The target is a methylated-DNA--protein-cysteine methyltransferase, a DNA repair protein, from a Planctomycetota bacterium. Its site comprises a strand near the amino terminus and neighbouring helices.

Target sequence: MHNRLAVAYLDSPLGELGLAAGEHGLIAVSLGKPMDNILPGLLNGRHDRGRGKSHPWEVLEQACGQIVEYLLSAREKFDVPLDLSIGTEFQRAVWRRLRRIKFGQTTTYRELADAAGKPGASRAVGNAVGANPLPIIIPCHRVLAAGDKLGGFSGGLGRKRKLLKIEGARWSK

Starting minibinder, 64 residues: MRRRRKRDRDLTPFLREMLRRAAEEGDLSEEGEEILEEMMELLEESDGSDPALRARVDDDEDED

Backbone model:
Amino acid sequence: MHNRLAVAYLDSPLGELGLAAGEHGLIAVSLGKPMDNILPGLLNGRHDRGRGKSHPWEVLEQACGQIVEYLLSAREKFDVPLDLSIGTEFQRAVWRRLRRIKFGQTTTYRELADAAGKPGASRAVGNAVGANPLPIIIPCHRVLAAGDKLGGFSGGLGRKRKLLKIEGARWSK
Amino acid sequence: MRRRRKRDRDLTPFLREMLRRAAEEGDLSEEGEEILEEMMELLEESDGSDPALRARVDDDEDED
């Protein structure tokens, strides 16, 4: 009768990173926000009856290792299993499109909205991008505002700049 | 949120080994090496610290 959720923390040049995983994959990354403020909301989503194959701690080790490799510029893609079931259908559609933006590349909110099949919905798409439960892993930092302006980031613009610099990406001031 | 035992799983040994291997390989960019050193220092400062595990309680919650 153990919890369905495992949590670990990593100190990093981006500050403290929190990682939370369940039986179906990584659920959340906290970056600039305490995990305690995030966890209760993360469990309101639907959940399968324990049919996952991965032990949550194995997921955390994989995610932690992959994030470290990314920070060292030794990894560009993440393949740790993700559990996005907390998201609405609209949010998940946006988050899946975010995952297709390659390391070192950027897009705009308008382009992302078009790619997600939601033309003209840039504000709603921006809200979904800001609700991303897995920053770094799902690369919401790669989305820029009009004119390639930096825009927003739930972990703070300083962290957004650092992530973009790790990737060699450019933005307009 | 259920309380947890003090001896919850600790990723520090795993991370230390990863960083050690990266240092031995020496394939990192200058920026990567700076990050490696920073992370190794951070890991040493937290050595012996208890990584908090804030698991939500067990429960058999069915969804249909």

All complexes described here are computed models, and all binding outcomes are predictions, not measurements. Initially, binder Phe14, Leu15 and Met18 in the first helix lie against the target helix spanning Glu61 to Glu69, while the binder's second helix covers target Ser12, Pro13, Leu71 and Leu72. Each mutant is built from, and compared with, the best design so far, the incumbent. Residues belong to the binder unless assigned to the target.

The first mutant combines leucine 15 to phenylalanine, leucine 19 to lysine, leucine 42 to phenylalanine and arginine 56 to proline, and its predicted binding is worse. Leu15 originally rests on target Leu10 and Cys64, and Leu42 on target Ser12. The mutant cannot be placed reliably, and no single mutation can be blamed.

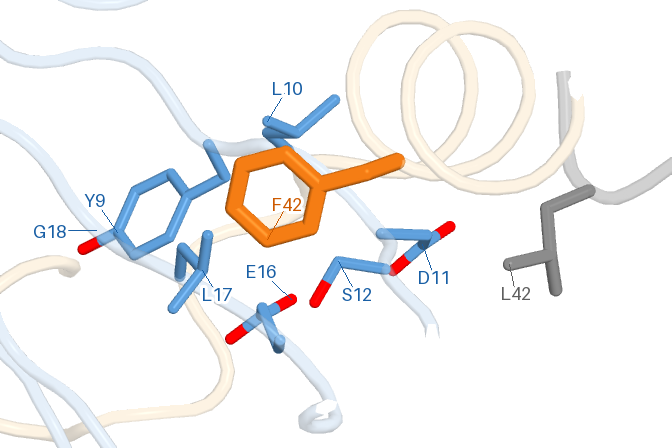
Leucine 42 to phenylalanine, overlaid on the earlier pose near target Asp11 and Ser12, with the old side chain gray, the new orange and target residues blue. The close-ups each come from a single predicted structure, whose polar contacts are dashed; only those that persist from model to model count as bonds in the text.

With leucine 36 to isoleucine and arginine 56 to tyrosine in place, the binder is expected to bind less well. In the incumbent, Leu36 meets target Leu72 and Arg56 grazes target Leu5. Altered branching might spoil the former contact, but no dependable pose confirms this.

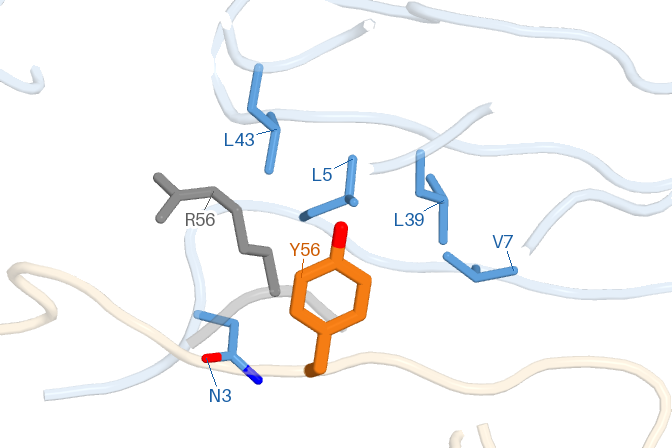
Arginine 56 to tyrosine, overlaid on the earlier pose near target Leu5, Val7 and Leu39.

After leucine 36 to methionine and leucine 53 to valine, the modelled grip stays about the same. Met36 keeps target Leu72, and the pose shifts, with Val53 meeting target Leu10 as Leu15 leaves it. Such gains and losses may cancel, and the incumbent remains.

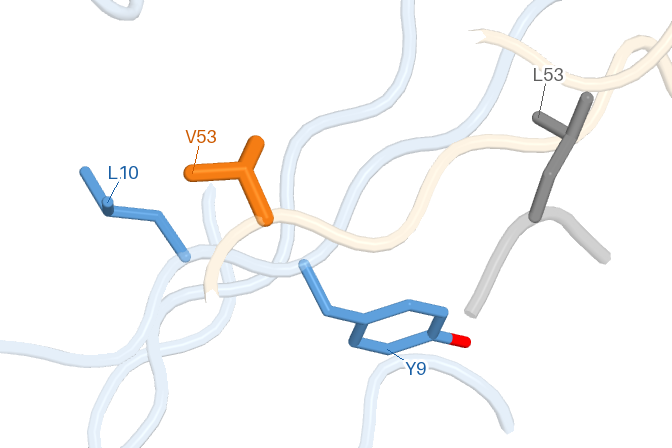
Leucine 53 to valine beside target Tyr9 and Leu10, with the old binder overlaid on the new pose.

If leucine 11 to valine and glutamate 38 to aspartate are introduced, the target is predicted to find a looser partner. Leu11 normally reaches target Ala8, Glu61 and Cys64, and Glu38 reaches target Pro13. Both replacements may be too short, although their placement is uncertain.

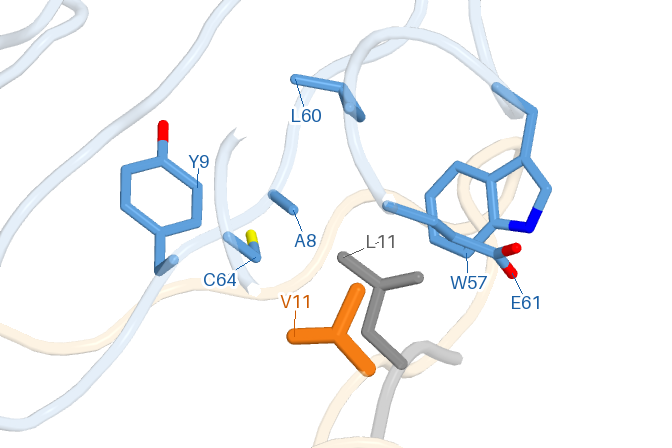
Leucine 11 to valine among target Ala8, Glu61 and Cys64.

The mutant pairing methionine 18 to aspartate with alanine 52 to tyrosine is judged worse in predicted binding. Met18 lies across target Gly65, Val68 and Glu69, whereas Ala52 only brushes target Tyr9. No clear pose emerges, but aspartate could be repelled by that glutamate.

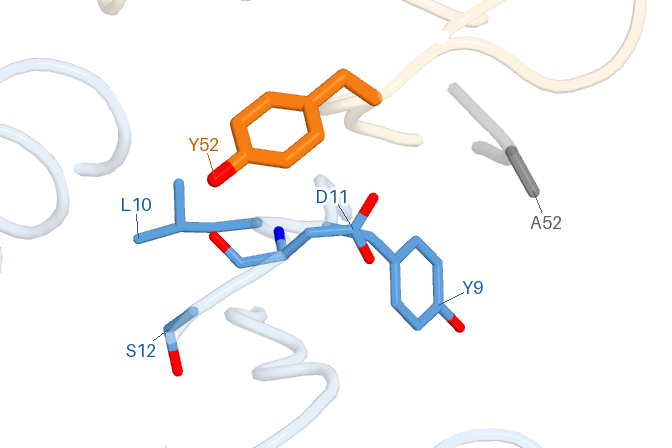
Alanine 52 to tyrosine, overlaid on the earlier pose near target Tyr9 and Asp11.

With methionine 1 to phenylalanine and glycine 32 to isoleucine, expected binding is worse. Met1 has no lasting target contact, while Gly32 just reaches target Leu72. Crowding at position 32 is plausible, though the mutant's position is unresolved.

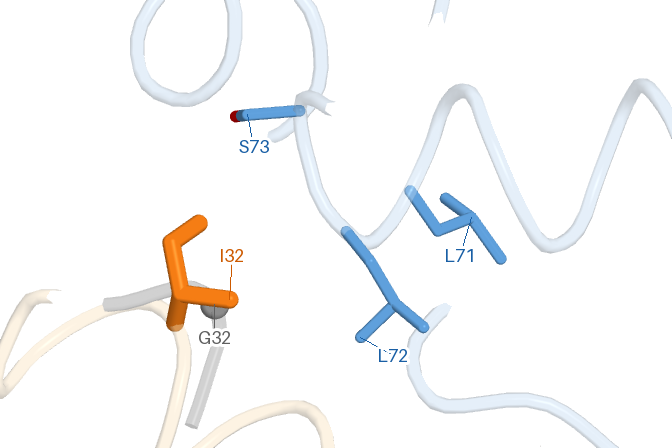
Glycine 32 to isoleucine beside target Leu71, Leu72 and Ser73.

Given leucine 11 to tyrosine, leucine 42 to asparagine, arginine 54 to asparagine and glutamate 63 to glutamine, the computed grip loosens. Three contacting side chains change together, including Arg54 against target Tyr9, and without a trustworthy pose the cause stays open.

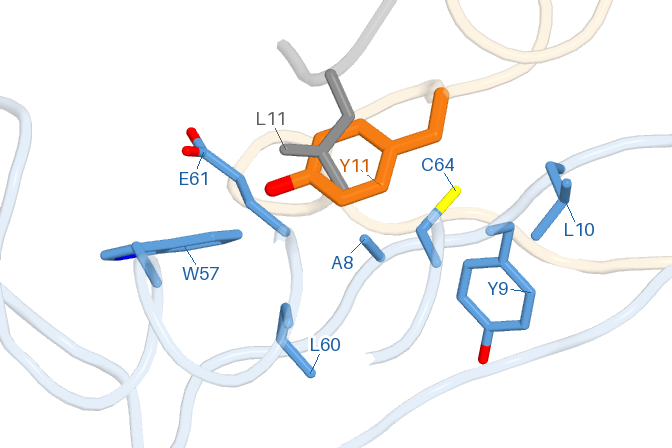
Leucine 11 to tyrosine among target Ala8, Trp57, Glu61 and Cys64.

If methionine 1 to arginine, arginine 2 to lysine, leucine 42 to asparagine and arginine 56 to proline are combined, the target is predicted to find an essentially unchanged partner. The pose moves, and positions 42 and 56 release target Ser12 and Leu5, suggesting that those contacts contribute little here. The starting design remains the incumbent.

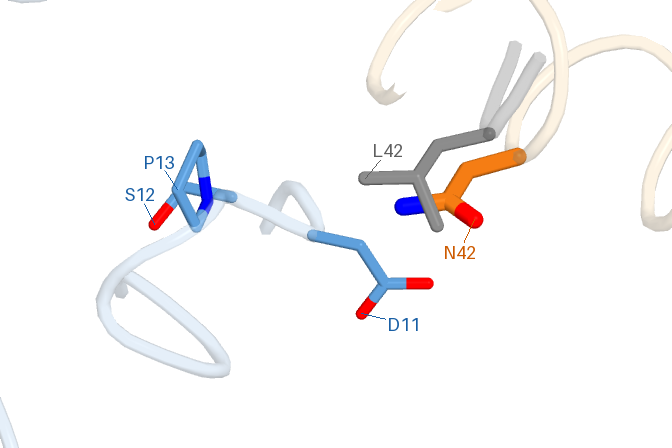
Leucine 42 to asparagine near target Asp11, Ser12 and Pro13.

The valine 57 to leucine mutant is judged far better in predicted binding and becomes the incumbent. Neither side chain, in the binder's second strand, touches the target steadily at this stage. The pose shifts, bringing Ile35 onto target Pro13 and taking Arg9 off target Trp57, but these contacts do not explain so large a gain.

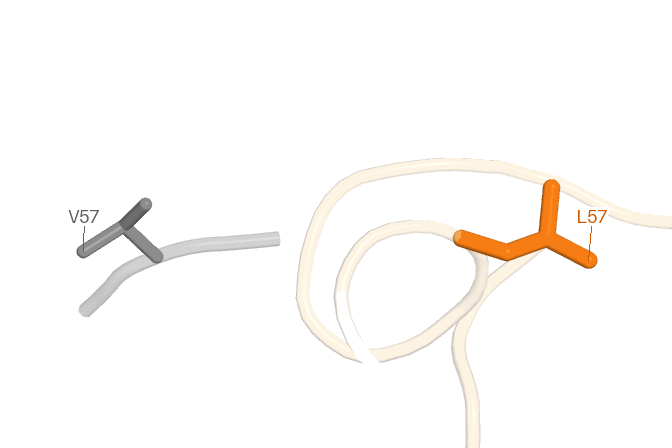
Valine 57 to leucine, with the old binder overlaid on the new pose.

With glycine 32 to isoleucine alone, the binder is expected to bind far worse. The glancing contact with target Leu72 gives way to a complex with no settled pose. This isolated mutation suggests that the second helix has no room for a bulky branched side chain here.

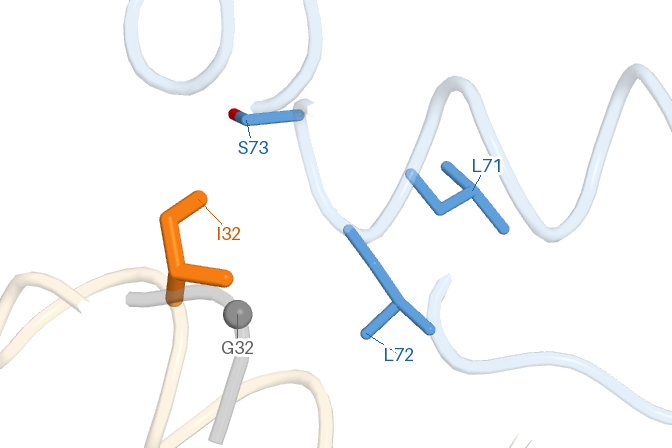
Glycine 32 to isoleucine next to target Leu71, Leu72 and Ser73.

After methionine 18 to arginine and aspartate 58 to isoleucine, the modelled grip tightens, and both are carried forward. Arg18 gives up methionine's contact with target Val68 but forms a salt bridge with target Glu69 and a hydrogen bond to the backbone of target Gly65. Where Asp58 had no stable partner, Ile58 pairs with the backbone of target Leu5 and nestles against target Leu39 and Leu43. The pose also shifts, joining Glu38 to target Lys162 and costing Leu11 some packing. Charge pairing and hydrophobic burial may both contribute.

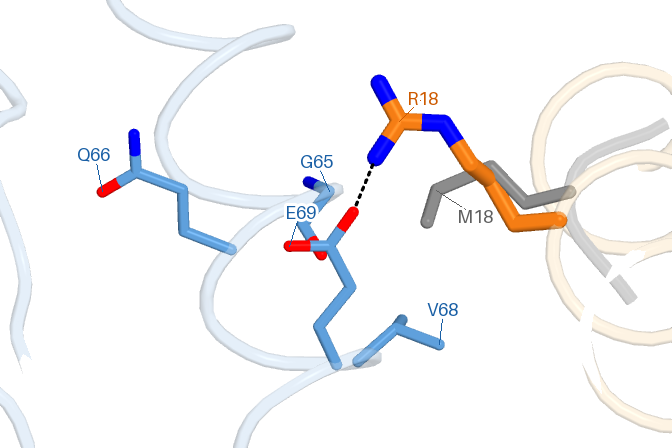
Methionine 18 to arginine beside target Gly65, Val68 and Glu69.

If arginine 56 to leucine is introduced, the target is predicted to find a looser partner. The backbone hydrogen bond with target Val7 survives, but leucine cannot reproduce the hydrogen bond to target Tyr9 or the salt bridge with target Asp36 that arginine now makes. These polar contacts probably help in this pose.

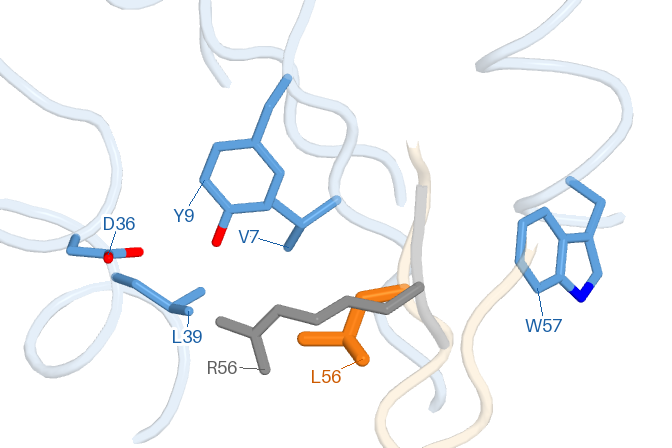
Arginine 56 to leucine near target Val7, Tyr9 and Asp36.

The mutant combining phenylalanine 14 to tyrosine and isoleucine 58 to leucine is judged far worse in predicted binding. Tyr14 hydrogen-bonds to the backbone of target Glu61 but loses target Cys64 and Gly65, while Leu58 trades packing against target Leu43 for Leu5 and Val7. Arg18 also approaches the like-charged target Arg75. Either mutation could be responsible, conservative as both appear.

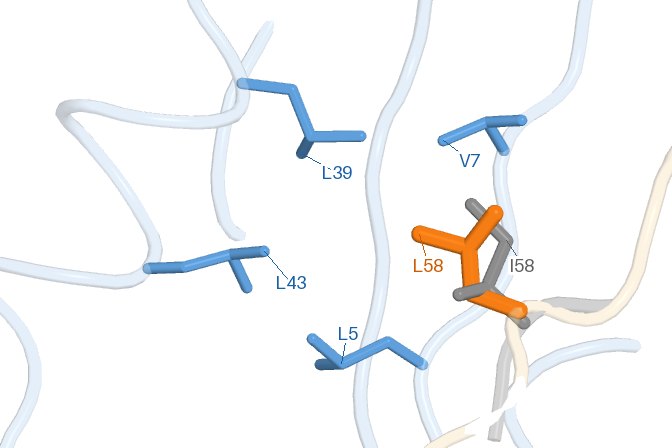
Isoleucine 58 to leucine among target Leu5, Val7, Leu39 and Leu43.

With arginine 9 to valine, alanine 55 to glutamate, leucine 57 to glutamate and aspartate 60 to valine, expected binding is far worse. In the incumbent, Arg9, Ala55 and Leu57 now all touch target Trp57, and Asp60 touches target Asn3. Two carboxylates probably suit the tryptophan's nonpolar surface poorly, although no reliable pose shows this.

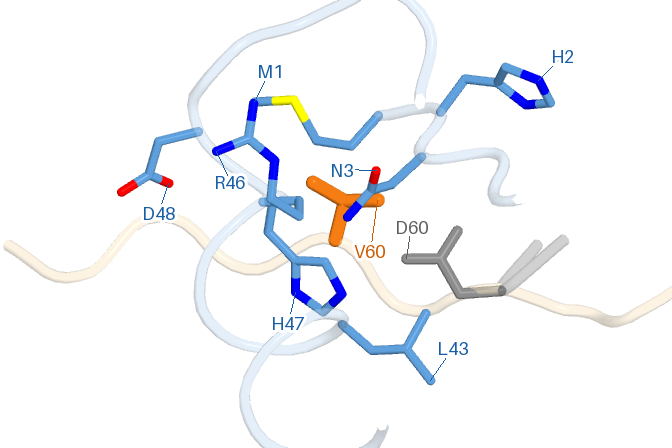
Aspartate 60 to valine, overlaid on the earlier pose near target His2 and Asn3.

Given arginine 54 to methionine, leucine 57 to alanine, aspartate 59 to glutamate and glutamate 61 to aspartate, the computed grip loosens. Met54 keeps the backbone bond to target Tyr9 but not the packing, Ala57 no longer reaches target Ala6, and Arg56 loses its bonds to target Tyr9 and Asp36. A new backbone bond from Glu59 to target Leu5 apparently fails to compensate.

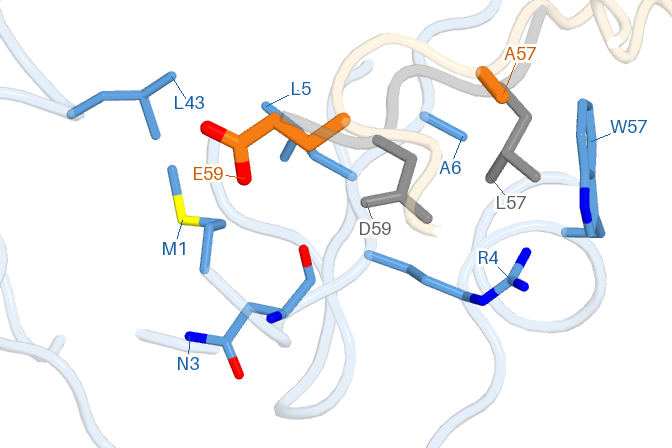
Leucine 57 to alanine and aspartate 59 to glutamate near target Arg4, Leu5, Ala6 and Trp57.

If phenylalanine 14 to arginine and arginine 54 to tryptophan are combined, the target is predicted to find a far looser partner. Phe14 normally covers target Glu61, Cys64 and Gly65, and Arg54 lies along target Tyr9. The mutant's pose is indeterminate, but losing the phenyl ring's fit is a plausible cause.

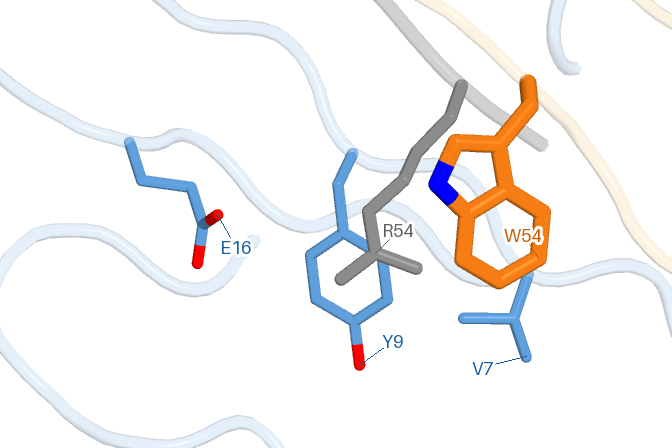
Arginine 54 to tryptophan near target Val7, Tyr9 and Glu16.

The mutant carrying lysine 6 to isoleucine, glutamate 25 to arginine, aspartate 59 to glutamate and aspartate 60 to valine is judged better in predicted binding and becomes the incumbent. Positions 6 and 25 make no persistent contact, and Glu59 stays against target Arg4. Val60 replaces packing against target Asn3 with a backbone hydrogen bond. Longer strand pairing may outweigh Arg56's lost bonds to target Tyr9 and Asp36, but no mutation is isolated.

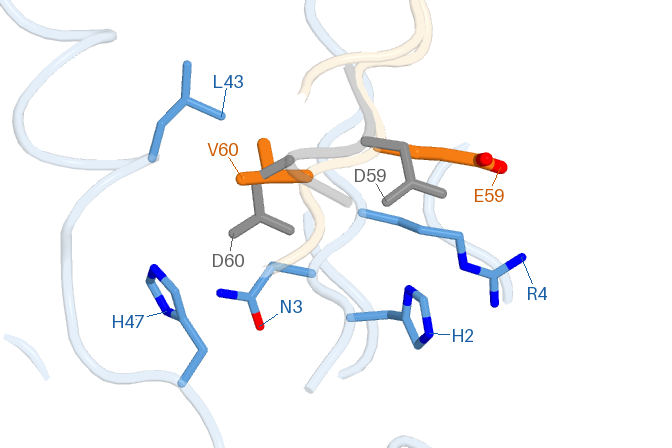
Aspartate 60 to valine and aspartate 59 to glutamate beside target His2, Asn3 and Arg4.

This mutant is the best design overall, with a confidently modelled interface and far better predicted binding than the start. It carries Ile6, Arg18, Arg25, Leu57, Ile58, Glu59 and Val60.

Final sequence: MRRRRIRDRDLTPFLRERLRRAAERGDLSEEGEEILEEMMELLEESDGSDPALRARLIEVEDED

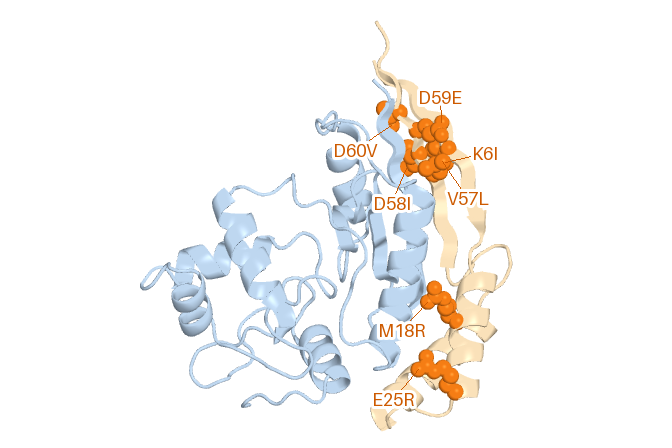
The final complex, with the target pale blue, the binder pale orange and side chains that differ from the start as orange spheres.

The predictions favor a binder that engages the target's strand and helices together. Binder positions 52, 54, 56, 58 and 60 pair through their backbones with target Asp11, Tyr9, Val7, Leu5 and Asn3. Nonpolar side chains support this pairing: leucine at 57, the only gain traced to one mutation, finally lies against target Ala6, His55 and Trp57, and isoleucine at 58 covers target Leu39 and Leu43. Arginine is preferred to leucine at 56, although its side-chain bonds do not persist.

On the binder's helices, the models favor phenylalanine at 14, arginine at 18 opposite target Glu69, and aliphatic residues at 35 and 36 around target Leu72, with glycine kept at 32. Bulk at 32 is the clearest thing to avoid. Combined mutations also argue, more tentatively, against acidic residues at 18, 55 and 57 and more polar side chains at 14.